Designing an antibody against a bacterial nucleotidyl transferase domain

A loop lysine sits at the centre of this site, met by both antibody chains and flanked by helices rich in positive charge. The target is a bacterial polymerase nucleotidyl transferase domain-containing protein, possibly just one domain of it. All structures and binding effects here, however believable, are computed rather than measured.

Target: MSKKEIEKILRRNKAILKKYKVSKVGIFGSFATGKTKKKSDVDLLVEFEDVIDLFDFVHLTDEIQKVLKVKVDLSTPDAIKPYIKPMILREVEWIEGL

Starting antibody Fv: VH: EVQLVESGGGLIQPGGSLRLSCAASGFTFGDYFMSWVRQAPGKGLEWVSVISLDGSTNYADSVKGRFTISRDNSKNTLYLQMSSLRAEDTAVYYCARQYSTSLEYWGQGTMVTVSS VL: DIQMTQSPFTLSASVGDRVTITCRASQSDEDLINWYQQKPGKAPKLLIYANDNLESGVPSRFSGSESGTDFTLTISSLQPEDFATYYCQQGLDFRLTFGQGTKVEIK

This is the structural model for those sequences.
Amino acid sequence: MSKKEIEKILRRNKAILKKYKVSKVGIFGSFATGKTKKKSDVDLLVEFEDVIDLFDFVHLTDEIQKVLKVKVDLSTPDAIKPYIKPMILREVEWIEGL
Amino acid sequence: EVQLVESGGGLIQPGGSLRLSCAASGFTFGDYFMSWVRQAPGKGLEWVSVISLDGSTNYADSVKGRFTISRDNSKNTLYLQMSSLRAEDTAVYYCARQYSTSLEYWGQGTMVTVSS
Amino acid sequence: DIQMTQSPFTLSASVGDRVTITCRASQSDEDLINWYQQKPGKAPKLLIYANDNLESGVPSRFSGSESGTDFTLTISSLQPEDFATYYCQQGLDFRLTFGQGTKVEIK
Repeated sequence: MSKKEIEKILRRNKAILKKYKVSKVGIFGSFATGKTKKKSDVDLLVEFEDVIDLFDFVHLTDEIQKVLKVKVDLSTPDAIKPYIKPMILREVEWIEGL
Repeated sequence: EVQLVESGGGLIQPGGSLRLSCAASGFTFGDYFMSWVRQAPGKGLEWVSVISLDGSTNYADSVKGRFTISRDNSKNTLYLQMSSLRAEDTAVYYCARQYSTSLEYWGQGTMVTVSS
Repeated sequence: DIQMTQSPFTLSASVGDRVTITCRASQSDEDLINWYQQKPGKAPKLLIYANDNLESGVPSRFSGSESGTDFTLTISSLQPEDFATYYCQQGLDFRLTFGQGTKVEIK
């Protein structure tokens, strides 16, 4: 799934991002995480305006999956293992204007 | 190799019920949205229903309230429960693996005929 | 309730011809349109996804394009195996919608 496709769908569905106070969304490659994933999975890096609890994080993941219609692996910078975090932050493609 | 095999089609009277199955193999079934699409003889494609990863569903208006899509991820199987069948439900029914907005892989279909 | 207007319904062409099929979405320039080929007695096959991306294993003579609300499938040089019915499809709002189909026949 391309960056352009993900951008188009998320721009159409900004209300989901607003509901969960998402401040930034980025796309990164599955191999950059140090684990092997199928090419069909979408890896997203998100930052929030405020602290989010686990239930809201799971619900956000489910809502993004519904609109993208693919399996989504949602992560925050703080949840990334320290030894691969610099690689992921170098590779992440942030979606502008969300 | 991705494979989808539909079964359970046949001849049924109007008002009857029928359950279709789609056996999936060659991929992690629980990771994909799945759809049913039908095609009446000599006609175009008509989307019927979709099921998401978390089990959320949607239906075409023509079948809403009469058809129920479900999945059993432990058996790698997609189902379509059809009830209150009508002559206009006569079609080949395909199951398809969905990725994003597209249907990447299709089964060969199972024929449902609704006739007095 | 159909958002997709596909044209022509039938097209007669010769081997080697450039063939163009058009699908019009109702109002959104954010639509993602997919194209399928179906031969008699067979299941449909995905050709083009998300407007202009060629599915793996599909010959390069097939291409897709968009202009506003018009989406186009082009076969640059028609081959004997390309005589089939073609469908456009979009997947808005947790549902899918197909065009009516275009049958490509031998002239």

Numbering is sequential along each chain, and that lysine is target K69. Each round builds on the best design so far, initially the starting antibody.

Round 1. Light-chain E30 grazes target K8 and R12. What does E30V do? Prediction: the design ranks far worse. No reliable pose emerges. Even with little direct contact, a negative charge probably suits this positive helix better than a hydrophobic group.

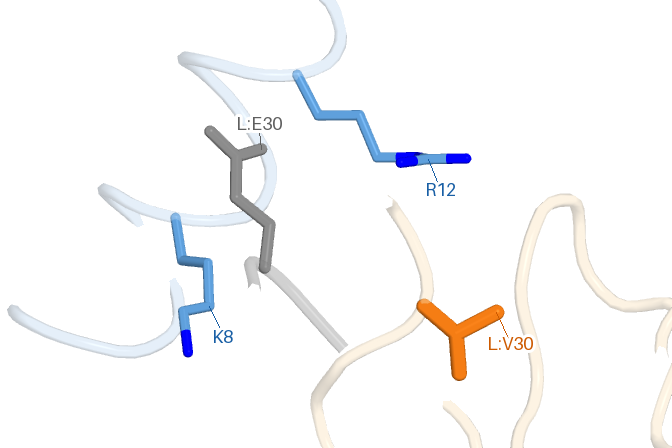
Light-chain E30V overlaid on the earlier pose near target K8 and R12, with the old side chain gray, the new orange and target residues blue. Each close-up shows one of several predicted models, with close polar atoms joined by dashes; some don't hold up in repeat predictions, and the text doesn't count them.

Round 2. Heavy-chain F33 rests against target K66 and K69, while heavy-chain Y99 contacts target M1, S40 and V70 and hydrogen-bonds to M1's backbone. How do F33Y and Y99L fare? Prediction: binding is much weaker. The pose becomes uncertain. Leucine lacks tyrosine's ring and hydroxyl, a plausible cause, though either change could contribute.

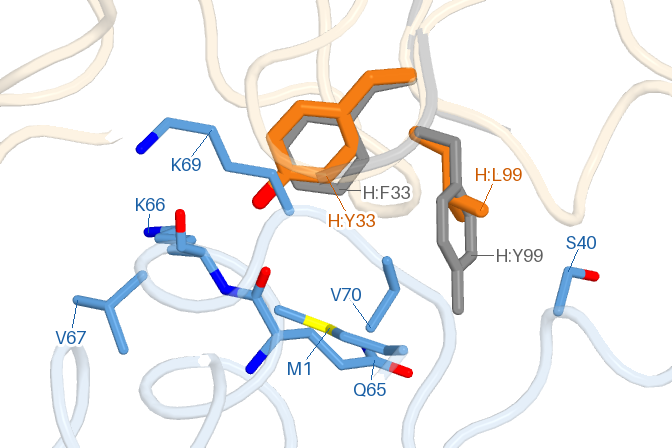
Heavy-chain Y99L and F33Y overlaid on the earlier pose near target M1, S40, K66, K69 and V70.

Round 3. Heavy-chain T28 hydrogen-bonds to target K38, and light-chain D31 and framework Y49 brush target K8 and E5 respectively. What follows from T28I, D31R and Y49L? Prediction: a far worse rank. No dependable pose is found. Losing a hydroxyl or placing arginine beside lysine could hurt, but the effects cannot be separated.

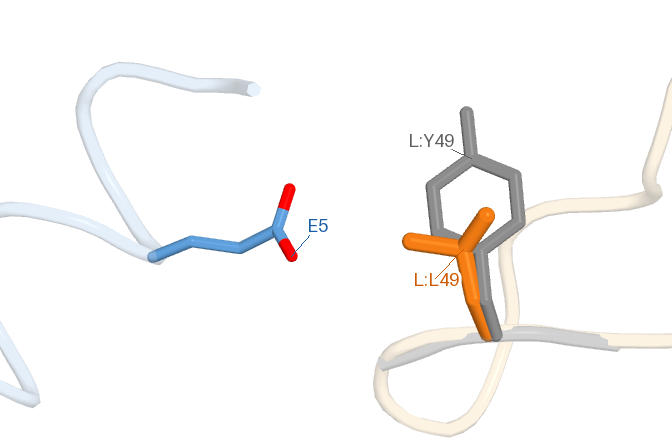
Light-chain Y49L overlaid on the earlier pose near target E5.

Round 4. Heavy-chain Y32 lies against target S40, which heavy-chain Y99 touches along with M1 and V70. What about Y32F with Y99S? Prediction: binding weakens greatly. The pose is again unsettled. Serine is probably too short to replace Y99, although Y32's lost hydroxyl may also matter.

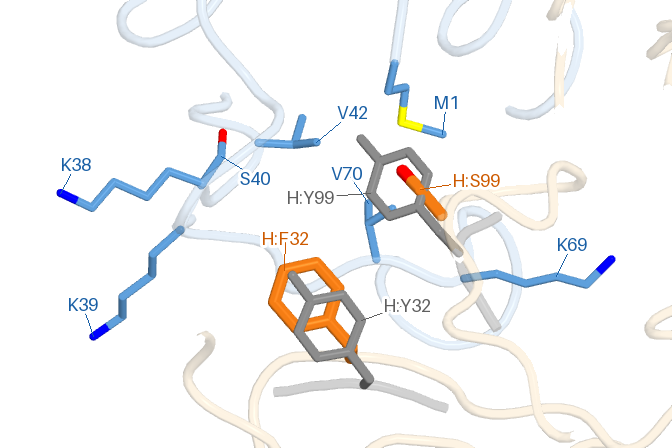
Heavy-chain Y99S and Y32F with target M1, S40 and V70.

Round 5. Heavy-chain D54 forms a salt bridge with target K66 but lies near the like-charged D62, and light-chain E30 grazes target K8 and R12. What do D54G and E30D bring? Prediction: the design ranks better, and both changes carry forward. G54 has no steady contact, D30 brushes K8, and heavy-chain S56 loses its hydrogen bond to K66. Relieving repulsion may outweigh those losses, or the shorter acid may fit better.

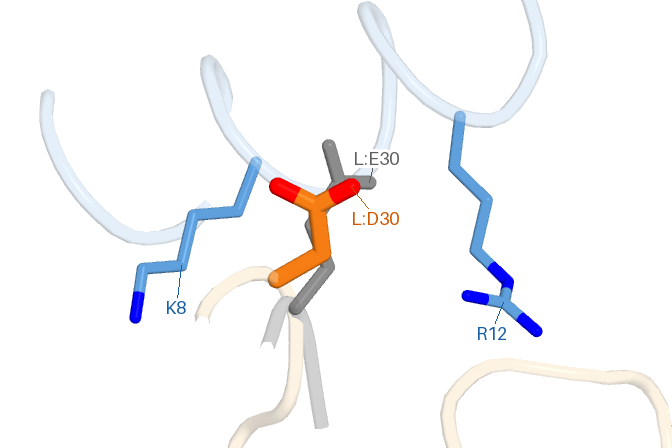
Light-chain E30D with target K8 and R12.

Round 6. Heavy-chain Y32 touches target S40, and heavy-chain S56 skims target K66. Heavy-chain S100 contacts target M1 and shares a backbone hydrogen bond with K69. How do Y32F, S56T and S100Y compare? Prediction: they weaken binding sharply. No convincing pose remains. Tyrosine may crowd the close backbone pairing, though Y32F is again a suspect.

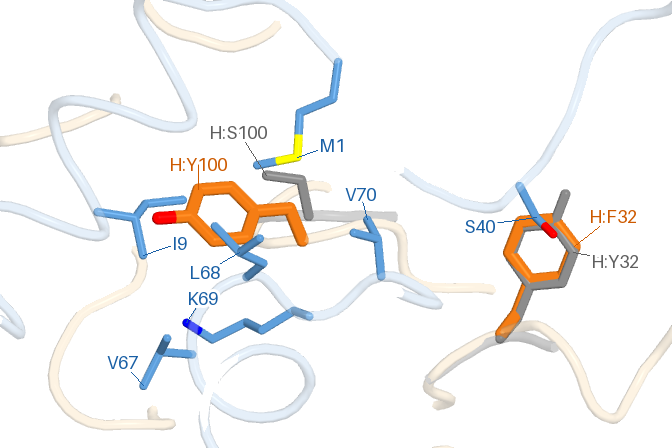
Heavy-chain S100Y and Y32F overlaid on the earlier pose near target M1, S40 and K69.

Round 7. Light-chain N51 makes only glancing contact with target K8. What does N51T do? Prediction: the design binds more weakly. T51 has no steady contact, while light-chain D52 gains a salt bridge with target K4. These contacts do not explain the decline.

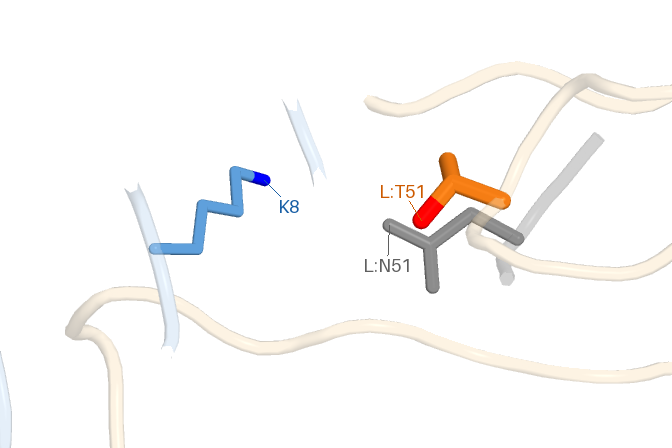
Light-chain N51T with target K8.

Round 8. Heavy-chain F33 lies on target K66 and K69, and heavy-chain S100 touches target M1 and pairs with K69's backbone. What happens with F33I and S100G? Prediction: the rank falls steeply. The pose is unreliable. Isoleucine removes a flat packing surface and glycine may loosen the loop, so either could be responsible.

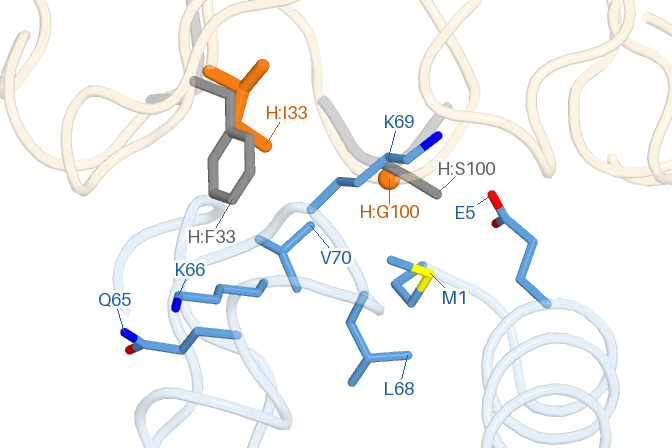
Heavy-chain S100G and F33I with target M1, K66 and K69.

Round 9. Light-chain F94 just reaches target K69. How does F94H fare? Prediction: it strengthens binding, and it is kept. H94 still only brushes K69, but heavy-chain F33 gains contact with target V70, and light-chain L92 with target I9. Light-chain D93 loses its salt bridge to target R12. The smaller, more polar ring may let its neighbours settle closer.

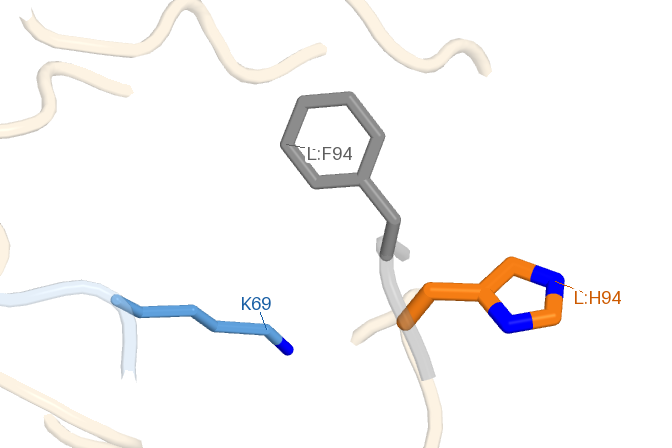
Light-chain F94H with target K69.

Round 10. Heavy-chain D31 lies against target K71 and forms a salt bridge with it. What is the effect of D31N? Prediction: much weaker binding. No trustworthy pose is found. Asparagine keeps roughly the same shape, so the missing charge is the likely cause.

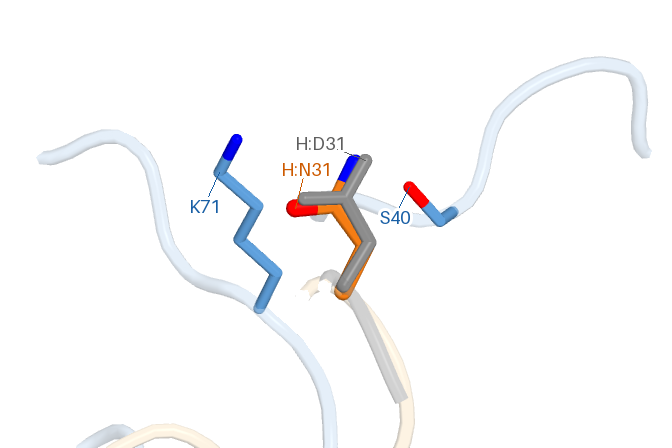
Heavy-chain D31N overlaid on the earlier pose near target S40 and K71.

Round 11. Heavy-chain F33 now contacts target Q65, K66, K69 and V70, and heavy-chain L53 contacts target Q65 and K71. What do F33Y and L53W do? Prediction: the rank is about level, and neither is kept. Y33 retains only K69, while W53 spreads onto K69 and V70 too. Heavy-chain D31 switches its salt bridge from target K71 to K38. These and other gains and losses seem to cancel.

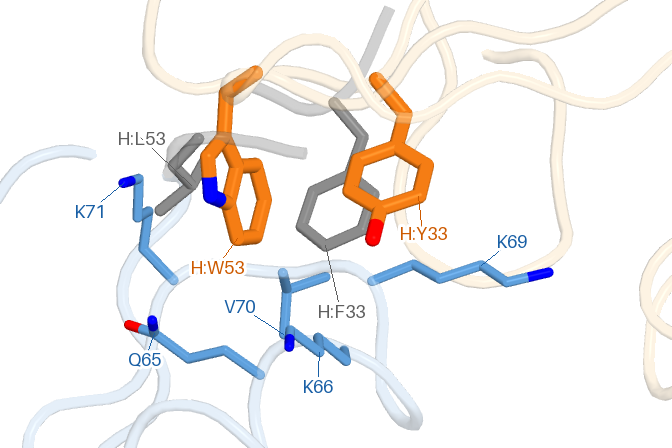
Heavy-chain L53W and F33Y with target Q65, K66, K69, V70 and K71.

Round 12. Heavy-chain S52 has no steady target contact, and light-chain D30 rests on target K8. What comes of S52F and D30E? Prediction: the design binds far more weakly. F52 reaches target K66, E30 merely skims K8, R11 and R12, and heavy-chain D31 loses its packing on target K71 while gaining a salt bridge to K38. The new ring or the longer acid may shift the fit.

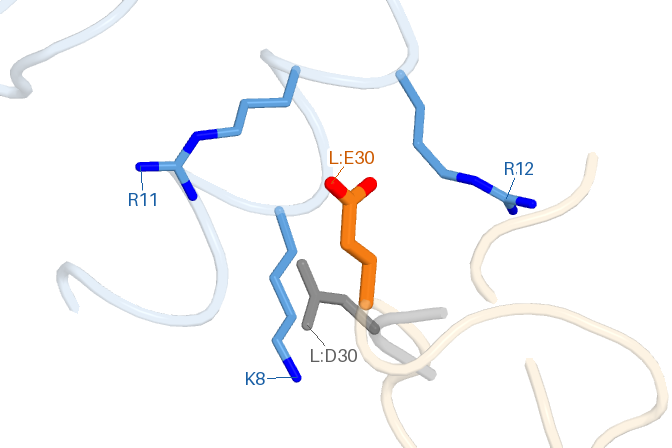
Light-chain D30E with target K8, R11 and R12.

Round 13. Heavy-chain S100 touches target M1 and pairs with K69's backbone. Light-chain D31 has a backbone hydrogen bond with target K8, and light-chain L96 grazes target K69. How do S100A, D31I and L96M fare? Prediction: tighter binding, so all three carry forward. A100 keeps serine's contacts, I31 brushes K8 and R12, and M96 has no steady contact. Light-chain D29 gains a backbone hydrogen bond with target R12, and light-chain D30 now lies against R11 and R12. A better-seated light-chain loop may explain the gain, though no change is isolated.

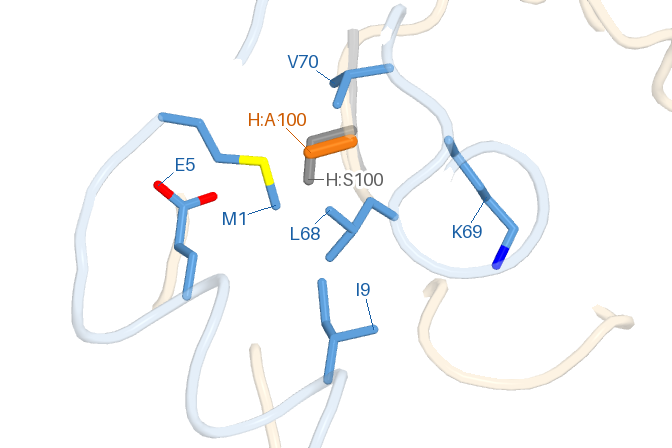
Heavy-chain S100A with target M1 and K69.

Round 14. Heavy-chain A100 touches target M1 and pairs with K69's backbone, while light-chain E55 has no steady contact. What about A100S with E55Q? Prediction: binding is essentially unchanged, and neither is kept. The contacts stay the same, suggesting that either small side chain serves at position 100.

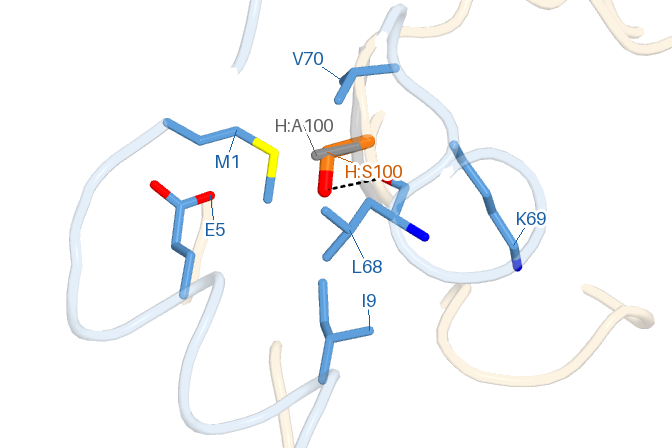
Heavy-chain A100S with target M1 and K69.

Round 15. Heavy-chain A100 still meets target M1 and K69. Light-chain D30 contacts target K8, R11 and R12, with a salt bridge to R11. What do A100S and D30V do? Prediction: the design ranks far worse. No reliable pose results. Since round 14 tolerates A100S, losing the acid is the likely cause, as in round 1.

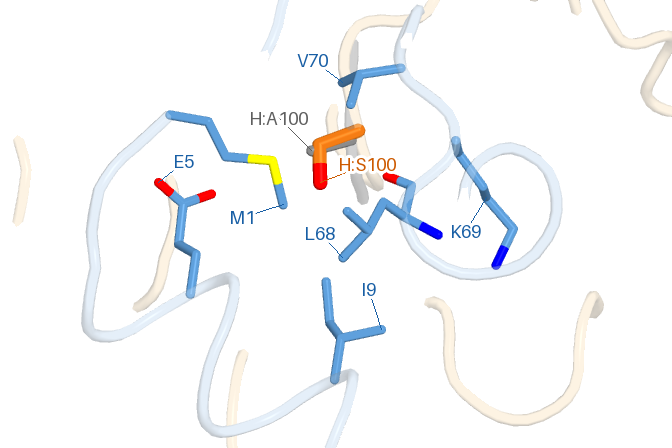
Heavy-chain A100S overlaid on the earlier pose near target M1 and K69.

Round 16. Heavy-chain F33 contacts target Q65, K69 and V70. Light-chain D93 again has a salt bridge with target R12, plus a backbone hydrogen bond with K69. How do F33Y and D93S compare? Prediction: they weaken binding. Y33 keeps only K69, S93 keeps only the backbone bond, and heavy-chain D31 loses its packing on target K71. Reduced packing and lost charge may both contribute, despite a new salt bridge between light-chain D30 and target K8.

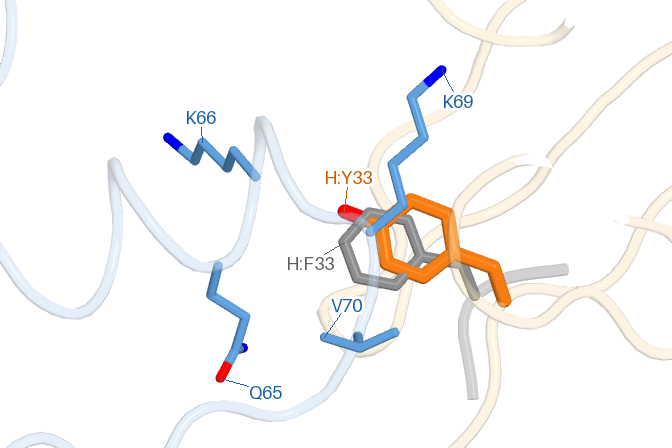
Heavy-chain F33Y with target Q65, K69 and V70.

The best design overall comes from round 13, with heavy-chain D54G and S100A and light-chain E30D, D31I, F94H and L96M. It ranks far better than the start, with moderate confidence in its predicted interface.

Final antibody Fv: VH: EVQLVESGGGLIQPGGSLRLSCAASGFTFGDYFMSWVRQAPGKGLEWVSVISLGGSTNYADSVKGRFTISRDNSKNTLYLQMSSLRAEDTAVYYCARQYATSLEYWGQGTMVTVSS VL: DIQMTQSPFTLSASVGDRVTITCRASQSDDILINWYQQKPGKAPKLLIYANDNLESGVPSRFSGSESGTDFTLTISSLQPEDFATYYCQQGLDHRMTFGQGTKVEIK

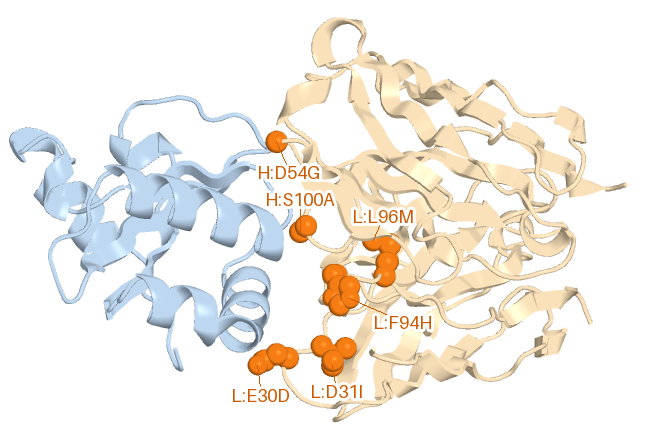
The final complex, with the target pale blue, the antibody pale orange and side chains that differ from the start as orange spheres.

What does this target want? The predictions favor acids facing its positive residues, most clearly heavy-chain D31 at target K71 and light-chain D30 at target K8, R11 and R12. Light-chain D93 at target R12 is less certain.

Target K69 is held by backbone hydrogen bonds from heavy-chain position 100, where alanine or serine fits, and light-chain G91, L92 and D93. Histidine is favored over phenylalanine at nearby light-chain position 94. Heavy-chain F33 and Y99 supply aromatic packing around target K69, V70 and M1, although neither is tested alone. Heavy-chain L53 covers target Q65 and K71, and light-chain L32 covers target E5, K8 and I9.

The predictions argue against neutralizing heavy-chain D31, placing valine at light-chain position 30, or making light-chain N51T. More tentatively, they discourage shrinking heavy-chain Y99, dropping heavy-chain Y32's hydroxyl, or adding bulk at heavy-chain positions 52 and 100.